Target, the sensory transduction regulator of Cellulomonas marina: MARISTVSAEDVARSSDAVARSFVEESPAGWVSAELVYLELGKTGEMRAFTTGPDGRTVRVKMPMSTVDAFDSLRAAMFRPGEGAWFTATCRISAERRVSFNFDFDSEPAFSSEISLGHVLEEMQTYPRDDAHTPVWLADRLVAAREWEQRV

Starting nanobody, numbered sequentially along its chain: QVQLVESGGGLVQPGGSLRLSCAASGFTYPFYVMGWYRQAPGKQRELVARFYSDGSTEYADSVKGRFTISGDNAKNTVYLQMNSLKPEDTAVYYCNAFDFDFDGNATLDIYWGQGTQVTVSS

This is the structural model for those sequences.
């Protein structure tokens, strides 16, 4: 089954490399590993970045804007018609020169603030999903969002 | 366990040629992307060339027309033919490979080799 043909290898490679390389180049030095978490729904996003030093201490750091832009491009590159885009990406950069990404297409993204119903509608307009790929939490939010929209 | 093994580096005079090879082991399916990067002393690691699973390629501007990447996805092997070498091509050359899996939660792993030294000197 060759579904890979709808995802551009060039765009995924460029964007994923840009995530890791921009963070390495533009973040504070002195760490041996990093964890980057990027959440997006509609036009709202949240990012968290953590570095761990040689002593094993982990600190939160600012994600460079170039890294945020690269995550956004990677999300667009991984969109599949009818299946949507991921809501949460986790990137781990290790001392063994390994970069690992995990992409969560189904779980409700853990935003620190309540997400507006408008952003839920924006998400489905930009990255539509069929019913089979719409998780329950999203389907419930869409019902609420469409009811809200009808009252305006 | 995934391992990338580079070979073919060495010392060469300006204008000379070298062919780098990178073989991946520990996989039973083609890599999504394989490529070469280089790092000169005191500089950031930079892209040299990529070979995509559909056979397409990408090159840094500084090597276009002089370097050729090729590969065999069925064998998870990529080659870099380097012609008309210049002193500024001196660097450690690293192979990498992208492993992209859409089964279940999507994952993307990027693996790097240990590097092979290329020195272009009179």
């Amino acid at each position: 089954m060759a579904r890979i043909s709808t995802v551009s290898a060039e765009d995924v490679a460029r964007s994923s490399d840009a995530v890791a390389r921009s963070f390495v180049e533009e973040s504070p030095a002195g760490w041996v590993s990093a964890e980057l978490v990027y959440l997006e729904l509609g036009k709202t996003g949240e990012m968290r970045a953590f570095t761990t030093g040689p002593d094993g201490r982990t600190v939160r750091v600012k994600m460079p804007m170039s890294t945020v832009d690269a995550f956004d491009s990677l999300r667009a590159a991984m969109f599949r018609p009818g299946e949507g885009a991921w809501f949460t990406a986790t990137c781990r950069i290790s001392a063994e020169r390994r970069v690992s990404f995990n992409f969560d297409f189904d779980s409700e993204p853990a935003f620190s603030s309540e997400i507006s119903l408008g952003h839920v509608l924006e998400e489905m307009q930009t990255y539509p999903r069929d019913d089979a790929h719409t998780p329950v939490w999203l389907a419930d939010r869409l019902v609420a969002a469409r009811e809200w929209e009808q009252r305006v | 366990q995934v391992q990338l093994v580079e070979s073919g580096g060495g010392l060469v005079q300006p204008g000379g040629s070298l062919r780098l090879s990178c073989a991946a082991s520990g996989f039973t399916y083609p890599f999504y992307v394989m490529g070469w990067y280089r790092q000169a002393p005191g500089k950031q690691r930079e892209l040299v060339a990529r070979f995509y699973s559909d056979g397409s390629t990408e090159y840094a501007d500084s090597v276009k027309g002089r370097f050729t990447i090729s590969g065999d996805n069925a064998k998870n092997t990529v080659y870099l033919q380097m012609n008309s070498l210049k002193p500024e091509d001196t660097a450690v050359y690293y192979c990498n490979a992208f492993d992209f899996d859409f089964d279940g939660n999507a994952t993307l792993d990027i693996y790097w080799g240990q590097g092979t030294q290329v020195t272009v000197s009179s």

Structures and binding effects alike were computed, not measured, and may be mistaken.

## Variant 1: Y32F and V33A

Both replacements were in the binder's CDR1. Y32 had packed against target I4, A9 and V12 and hydrogen-bonded to the A9 backbone, while V33 had rested on target A13.

The pair was predicted to boost binding and became the template, the design on which further replacements were made. F32 kept the packing without the hydrogen bond, A33 made no steady contact, and binder Y52 reached target A13. Shedding a hydroxyl and trimming its neighbor may have suited this nonpolar patch, though neither replacement was tested alone.

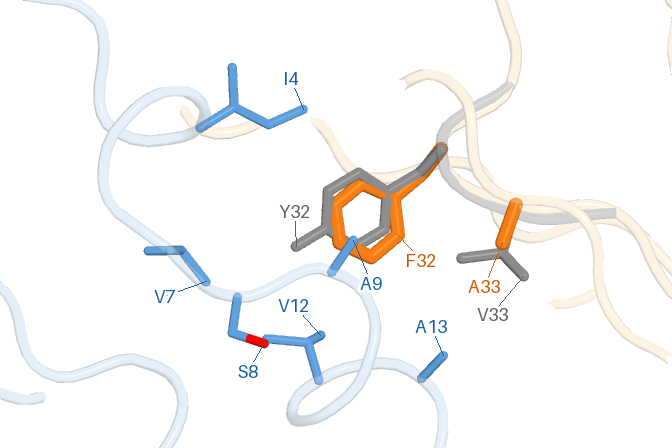
Y32F and V33A near target I4, A9, V12 and A13, with old side chains in gray, new ones in orange and target residues in blue. Throughout, dashed lines are the polar contacts of just the one model drawn; the text follows the consensus of the predictions, so the two can differ.

## Variant 2: F31I

Binder F31, also in CDR1, had made no steady contact with the target.

Isoleucine here brought a predicted gain and was carried forward. I31 made no steady contact either, but binder F32, F98 and L108 picked up target A13, D17 and S16, respectively. Binder Y52 left A13, and N105 lost a hydrogen bond to the target F105 backbone. The benefit was probably indirect, perhaps from the loops settling differently against the target helix.

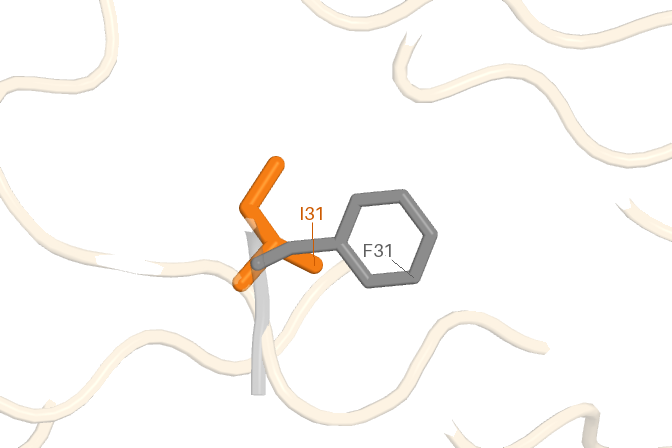
F31I, with no target residue close enough to be drawn.

## Variant 3: T107P and I110L

In the binder's CDR3, T107 had only grazed target F101 and N102. I110 had packed against target S16 and V99 and paired with the V99 backbone.

This variant came out far behind in the prediction. L110 held V99 but lost S16, P107 stayed peripheral, and binder A106 lost its backbone hydrogen bond to target F103. This stretch of CDR3 ran along a target strand, and proline, with its restricted backbone and missing amide hydrogen, may have disturbed the pairing.

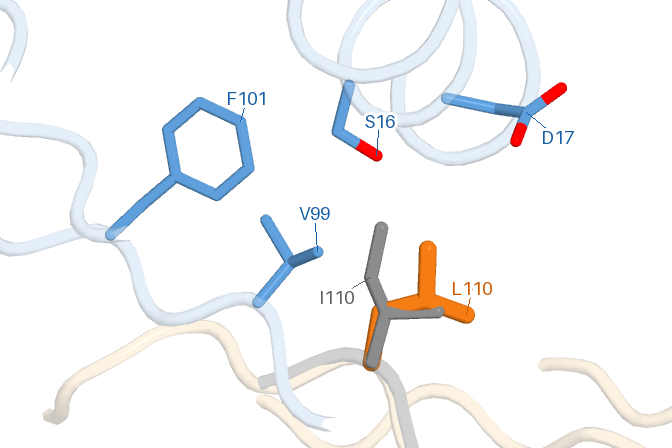
I110L beside target S16, D17, V99 and F101.

## Variant 4: F32L and I110R

Binder F32 had lain against target A9, V12 and A13, and binder I110 between target S16 and V99.

The replacements were predicted to destabilize the complex severely. No reliable binding arrangement emerged, so new contacts could not be assigned. A long, charged arginine plausibly fitted poorly where isoleucine had packed, but the leucine may also have contributed.

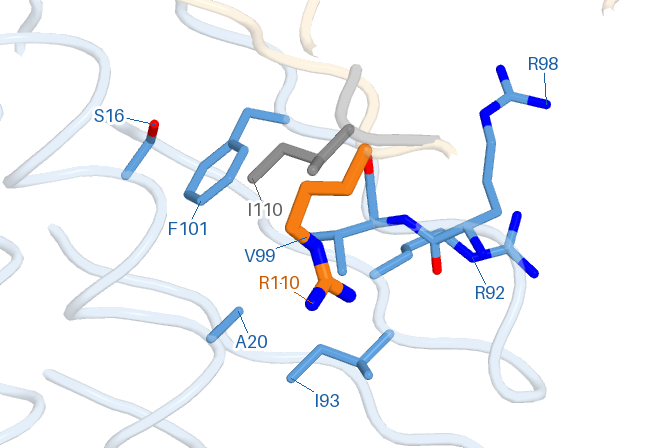
I110R near target S16, R98, V99 and F101, with the variant laid onto the template's pose.

## Variant 5: D109L

Binder D109, in CDR3, had formed a salt bridge with target R98 and had both packed against and hydrogen-bonded to target S100.

Leucine alone caused a large predicted loss. The binder docked differently, with L109 against target E46. A bulky nonpolar side chain probably suited the polar face of the original strand poorly.

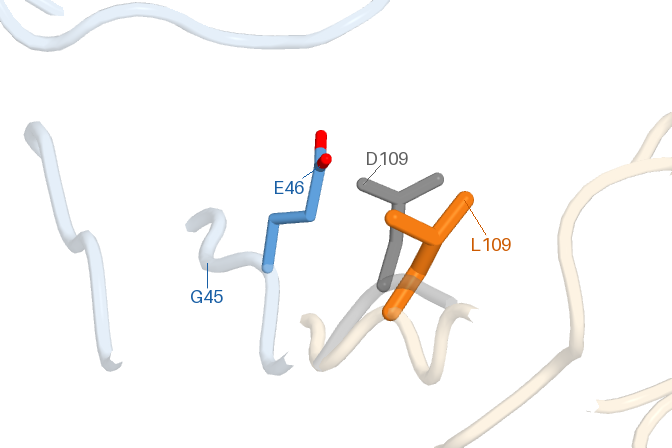
D109L near target G45 and E46, with the template laid onto the variant's pose.

## Variant 6: S56R and E58Y

In the binder's CDR2, S56 had hydrogen-bonded to target E10, and E58 had formed a salt bridge with target R14.

The variant was expected to be a weaker binder and was dropped. R56 made a salt bridge with E10, while Y58 found no steady partner. Farther away, binder F32 lost target A13, L108 lost target S16, and W112 lost its backbone bond to target R97. The new charge pair apparently did not make up for a looser fit elsewhere.

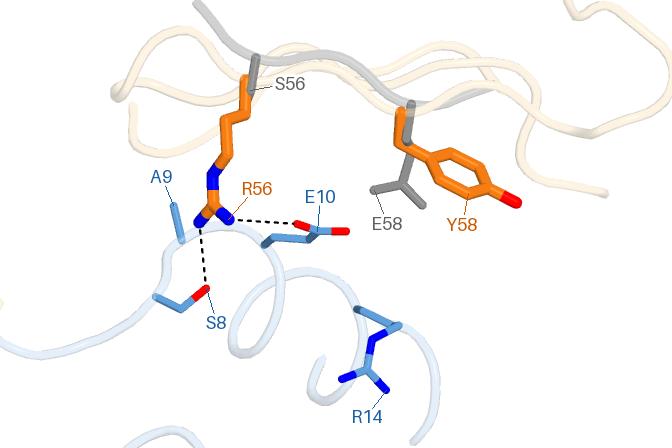
S56R and E58Y near target A9, E10 and R14.

## Variant 7: F100L and T107S

Both positions lay in CDR3. Binder F100 had packed against target M78 and F103, while T107 had brushed target F101 and N102.

The pair came out ahead in the prediction and became the template. L100 packed against target I4, and S107 remained at the margin. Binder F102 left I4 and settled against target M78, R80 and F105. The smaller leucine may have freed room for that ring, although a contribution from the serine could not be excluded.

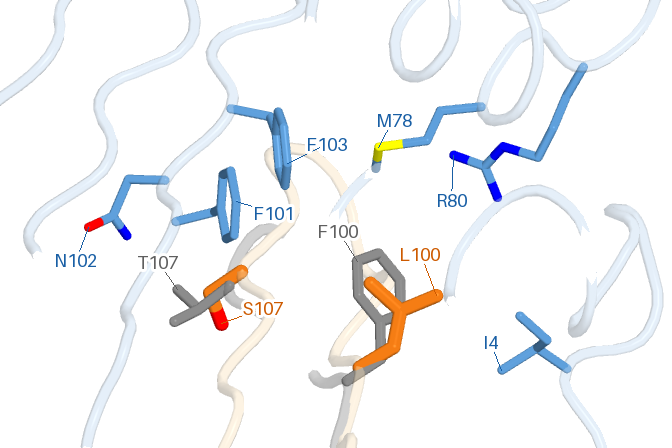
F100L and T107S among target I4, M78, R80, F101, N102 and F103.

## Variant 8: R50W and A106Y

Binder R50, in CDR2, had touched target A13 and formed a salt bridge with D17, despite lying near the target's positive R14. Binder A106, in CDR3, had packed against target F103 and paired with its backbone.

Together the replacements were predicted to diminish binding sharply. W50 covered target A13, R14 and D17 but could not supply the salt bridge. Y106 kept the backbone bond and added target F105, while binder N105 lost its contacts with target D104 and F105. Removing the charge opposite D17, crowding the loop, or both could have been responsible.

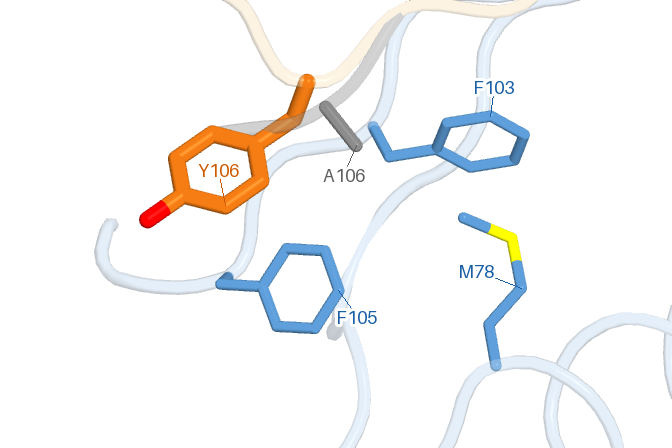
A106Y beside target M78, F103 and F105.

## Variant 9: R50F and Y52N

Binder R50 had paired with target D17, and its CDR2 neighbor Y52 had packed against target A9 and E10.

A large predicted loss followed, with a shift in pose. F50 lay against target E10 and A13, and N52 retained only A9. Binder Y37 lost its hydrogen bond to D17, which paired with framework R45 instead. As in variant 8, the result suggested that D17 favored a positive partner at position 50, though a second replacement again clouded the inference.

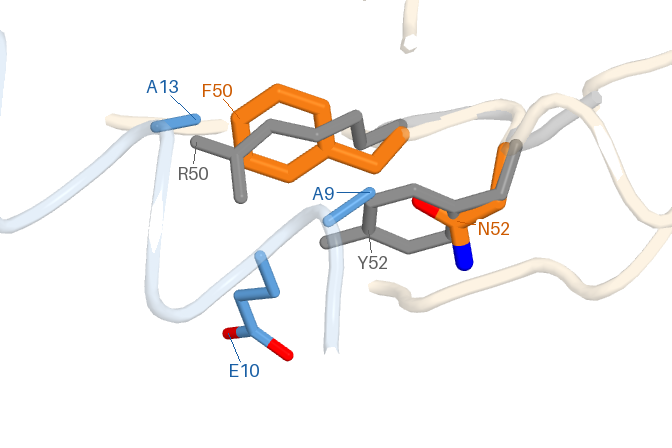
R50F and Y52N near target A9, E10 and A13, with the template laid onto the variant's pose.

## Variant 10: F32Y and A33V

These replacements restored the starting residues at two CDR1 positions. Binder F32 had packed against target I4, A9, V12 and A13, while A33 had scarcely reached A13.

The reversion was expected to be a much weaker binder than the template. V33 regained A13, but Y32 had no steady contact, and binder S56, D109 and W112 lost hydrogen bonds to the target. In agreement with variant 1, phenylalanine beside a small neighbor seemed to seat CDR1 better.

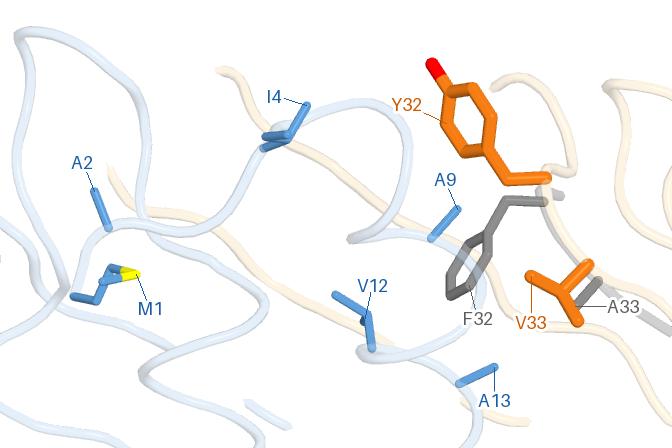
F32Y and A33V near target I4, A9, V12 and A13.

## Variant 11: L100P and L108W

In CDR3, binder L100 had touched target I4. L108 had packed against target S16 and F101 and paired with the F101 backbone.

The prediction placed this variant well behind the template, in a different pose. P100 had no steady contact, and W108 lay against target M47 and K62, with hydrogen bonds to the M47 and M63 backbones. Proline may have reshaped the loop, or tryptophan may have been too large for the space between helix and strand.

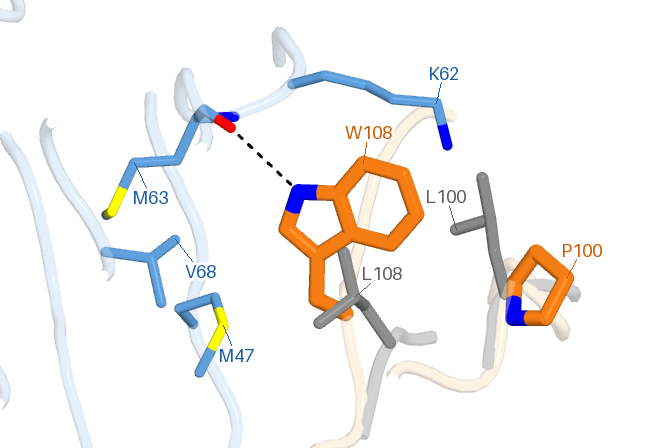
L108W and L100P with target M47, K62, M63 and V68, the template laid onto the variant's pose.

## Variant 12: E58F and D109S

Each old binder residue had formed a salt bridge, E58 with target R14 and D109 with target R98. D109 had also hydrogen-bonded to target S100.

Predicted binding was essentially unchanged, and the template stayed. F58 had no steady contact, S109 only skimmed target V99 and S100, and binder S107 gained a hydrogen bond to target N102. Neither salt bridge therefore appeared essential. The predicted loss in variant 5 more likely reflected leucine's bulk or nonpolar character than the missing charge alone.

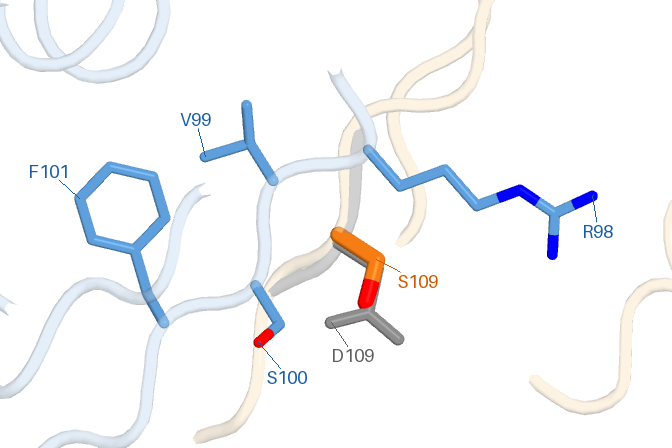
D109S beside target R98, V99, S100 and F101.

## Variant 13: F32I and F98Y

Binder F32 had spanned target I4, A9, V12 and A13. F98, in CDR3, had packed against target A13 and D17.

The variant came out level in the prediction and was not kept. I32 retained A9 and V12, and Y98 packed as phenylalanine had. The backbones of binder F102 and G104 gained hydrogen bonds to target R80, while S56 and W112 lost theirs to target E10 and R97. A smaller nonpolar residue seemed tolerable at position 32, perhaps because these changes balanced out.

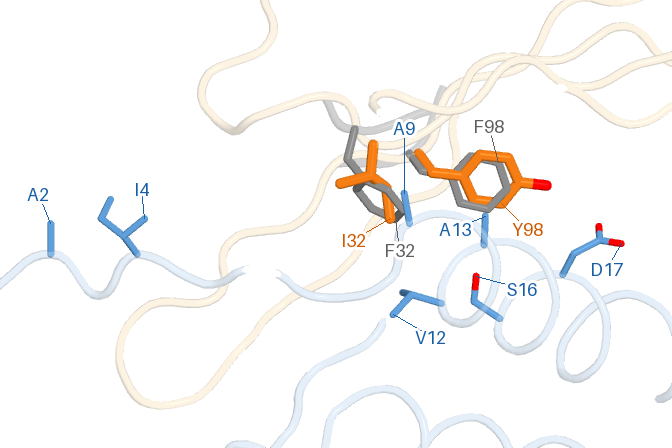
F32I and F98Y near target I4, A9, V12, A13 and D17.

## Variant 14: F32N and F102Y

Binder F32 had covered the nonpolar patch around target A9 and V12. F102, in CDR3, had nestled among target V7, M78, R80 and F105.

The pair was predicted to destabilize the complex markedly. N32 made only glancing contact with A9, and Y102 kept only R80. Both replacements brought polar groups to largely nonpolar surfaces, which probably cost packing, but their effects could not be separated.

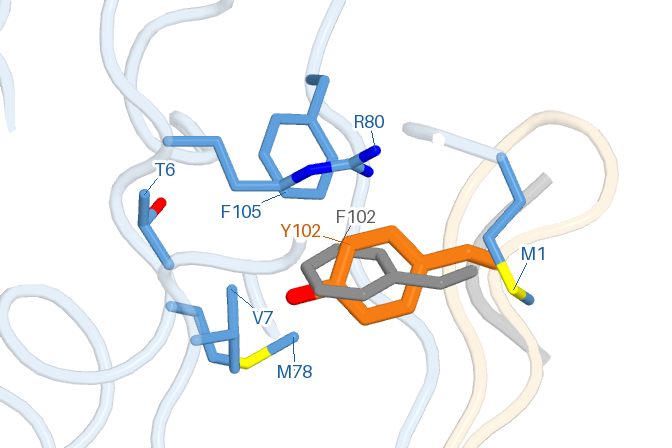
F102Y near target V7, M78, R80 and F105.

## Variant 15: F32L and I110V

Binder F32 had reached target I4 and A13 as well as A9 and V12. Binder I110 had bridged target S16 and V99.

These replacements were predicted to diminish binding, though less than those of variant 4. L32 kept A9 and V12, and V110 kept V99 and its backbone bond. Both V110 and binder L108 were out of contact with target S16. Because I32 had made similar contacts without a predicted loss, the shorter reach at position 110 was a plausible cause, though an unproven one.

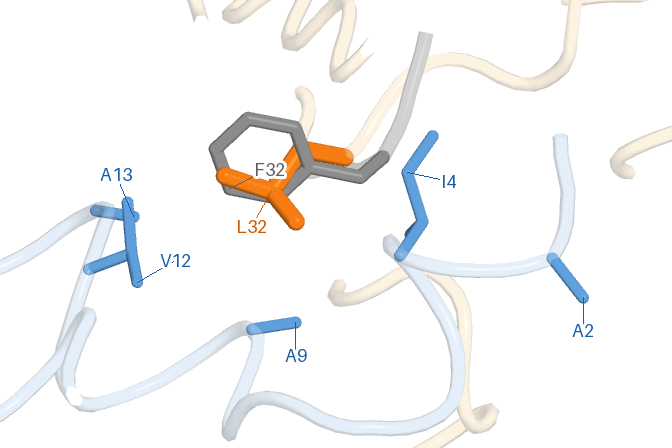
F32L near target I4, A9, V12 and A13.

## Variant 16: F102M and Y111F

In CDR3, binder F102 had packed against target V7, M78, R80 and F105. Y111 had packed against target R98 and hydrogen-bonded to it.

The prediction showed no appreciable change, so the template was retained. M102 held M78 and R80, and F111 still lay against R98. The hydroxyl at position 111 seemed dispensable, and a flexible nonpolar side chain appeared adequate at 102.

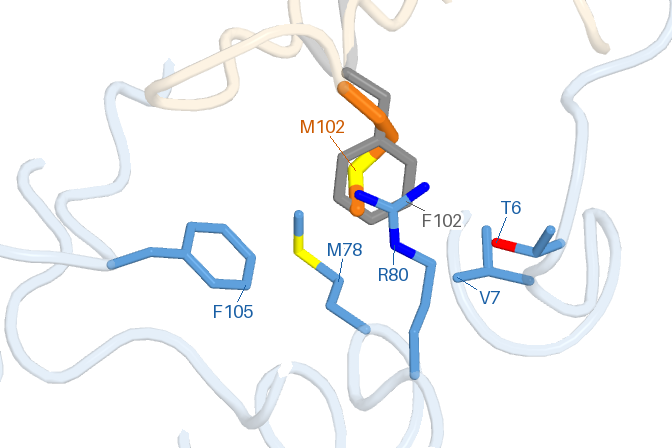
F102M among target V7, M78, R80 and F105.

## What the predictions favored

The best design was variant 7, carrying F31I, Y32F, V33A, F100L and T107S. It was expected to be a much stronger binder than the starting nanobody, and its interface was modelled with confidence.

Final sequence: QVQLVESGGGLVQPGGSLRLSCAASGFTYPIFAMGWYRQAPGKQRELVARFYSDGSTEYADSVKGRFTISGDNAKNTVYLQMNSLKPEDTAVYYCNAFDLDFDGNASLDIYWGQGTQVTVSS

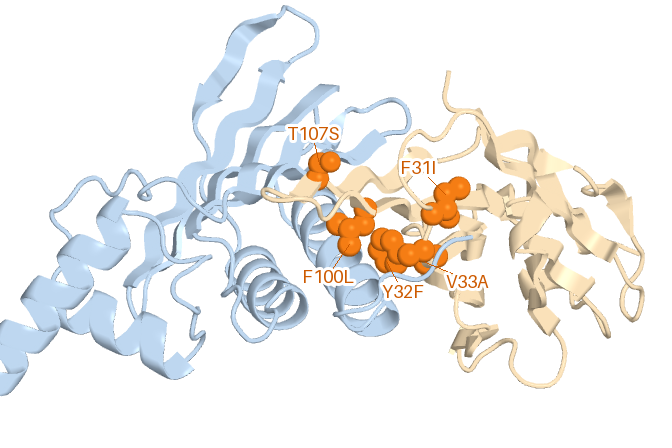
The whole final complex, with the target in pale blue, the binder in pale orange and side chains that differ from the start as orange spheres.

The predictions favored a CDR3 that paired with the target strand, through the backbones of binder A106, L108, I110 and W112 opposite target F103, F101, V99 and R97. Leucine at 108 and isoleucine at 110 also reached target S16 on the helix. Position 109 suited a small polar residue, charged or not.

Nonpolar packing was favored around the start of the target helix: phenylalanine at binder position 32, with isoleucine tolerated, flanked by I31 and a small A33. Binder L100 against target I4 went well with phenylalanine or methionine at 102 against target M78 and R80. Among the charge pairs, binder R50 opposite target D17, supported by Y37, looked the most worth keeping, while the salt bridges from binder 58 and 109 appeared optional.

The clearest replacement to avoid was leucine at binder position 109. Predicted losses also accompanied prolines at 100 or 107, large aromatics at 50, 106 or 108, polar groups at 32 or 102, and every replacement of I110, though each of these was tested only alongside another change.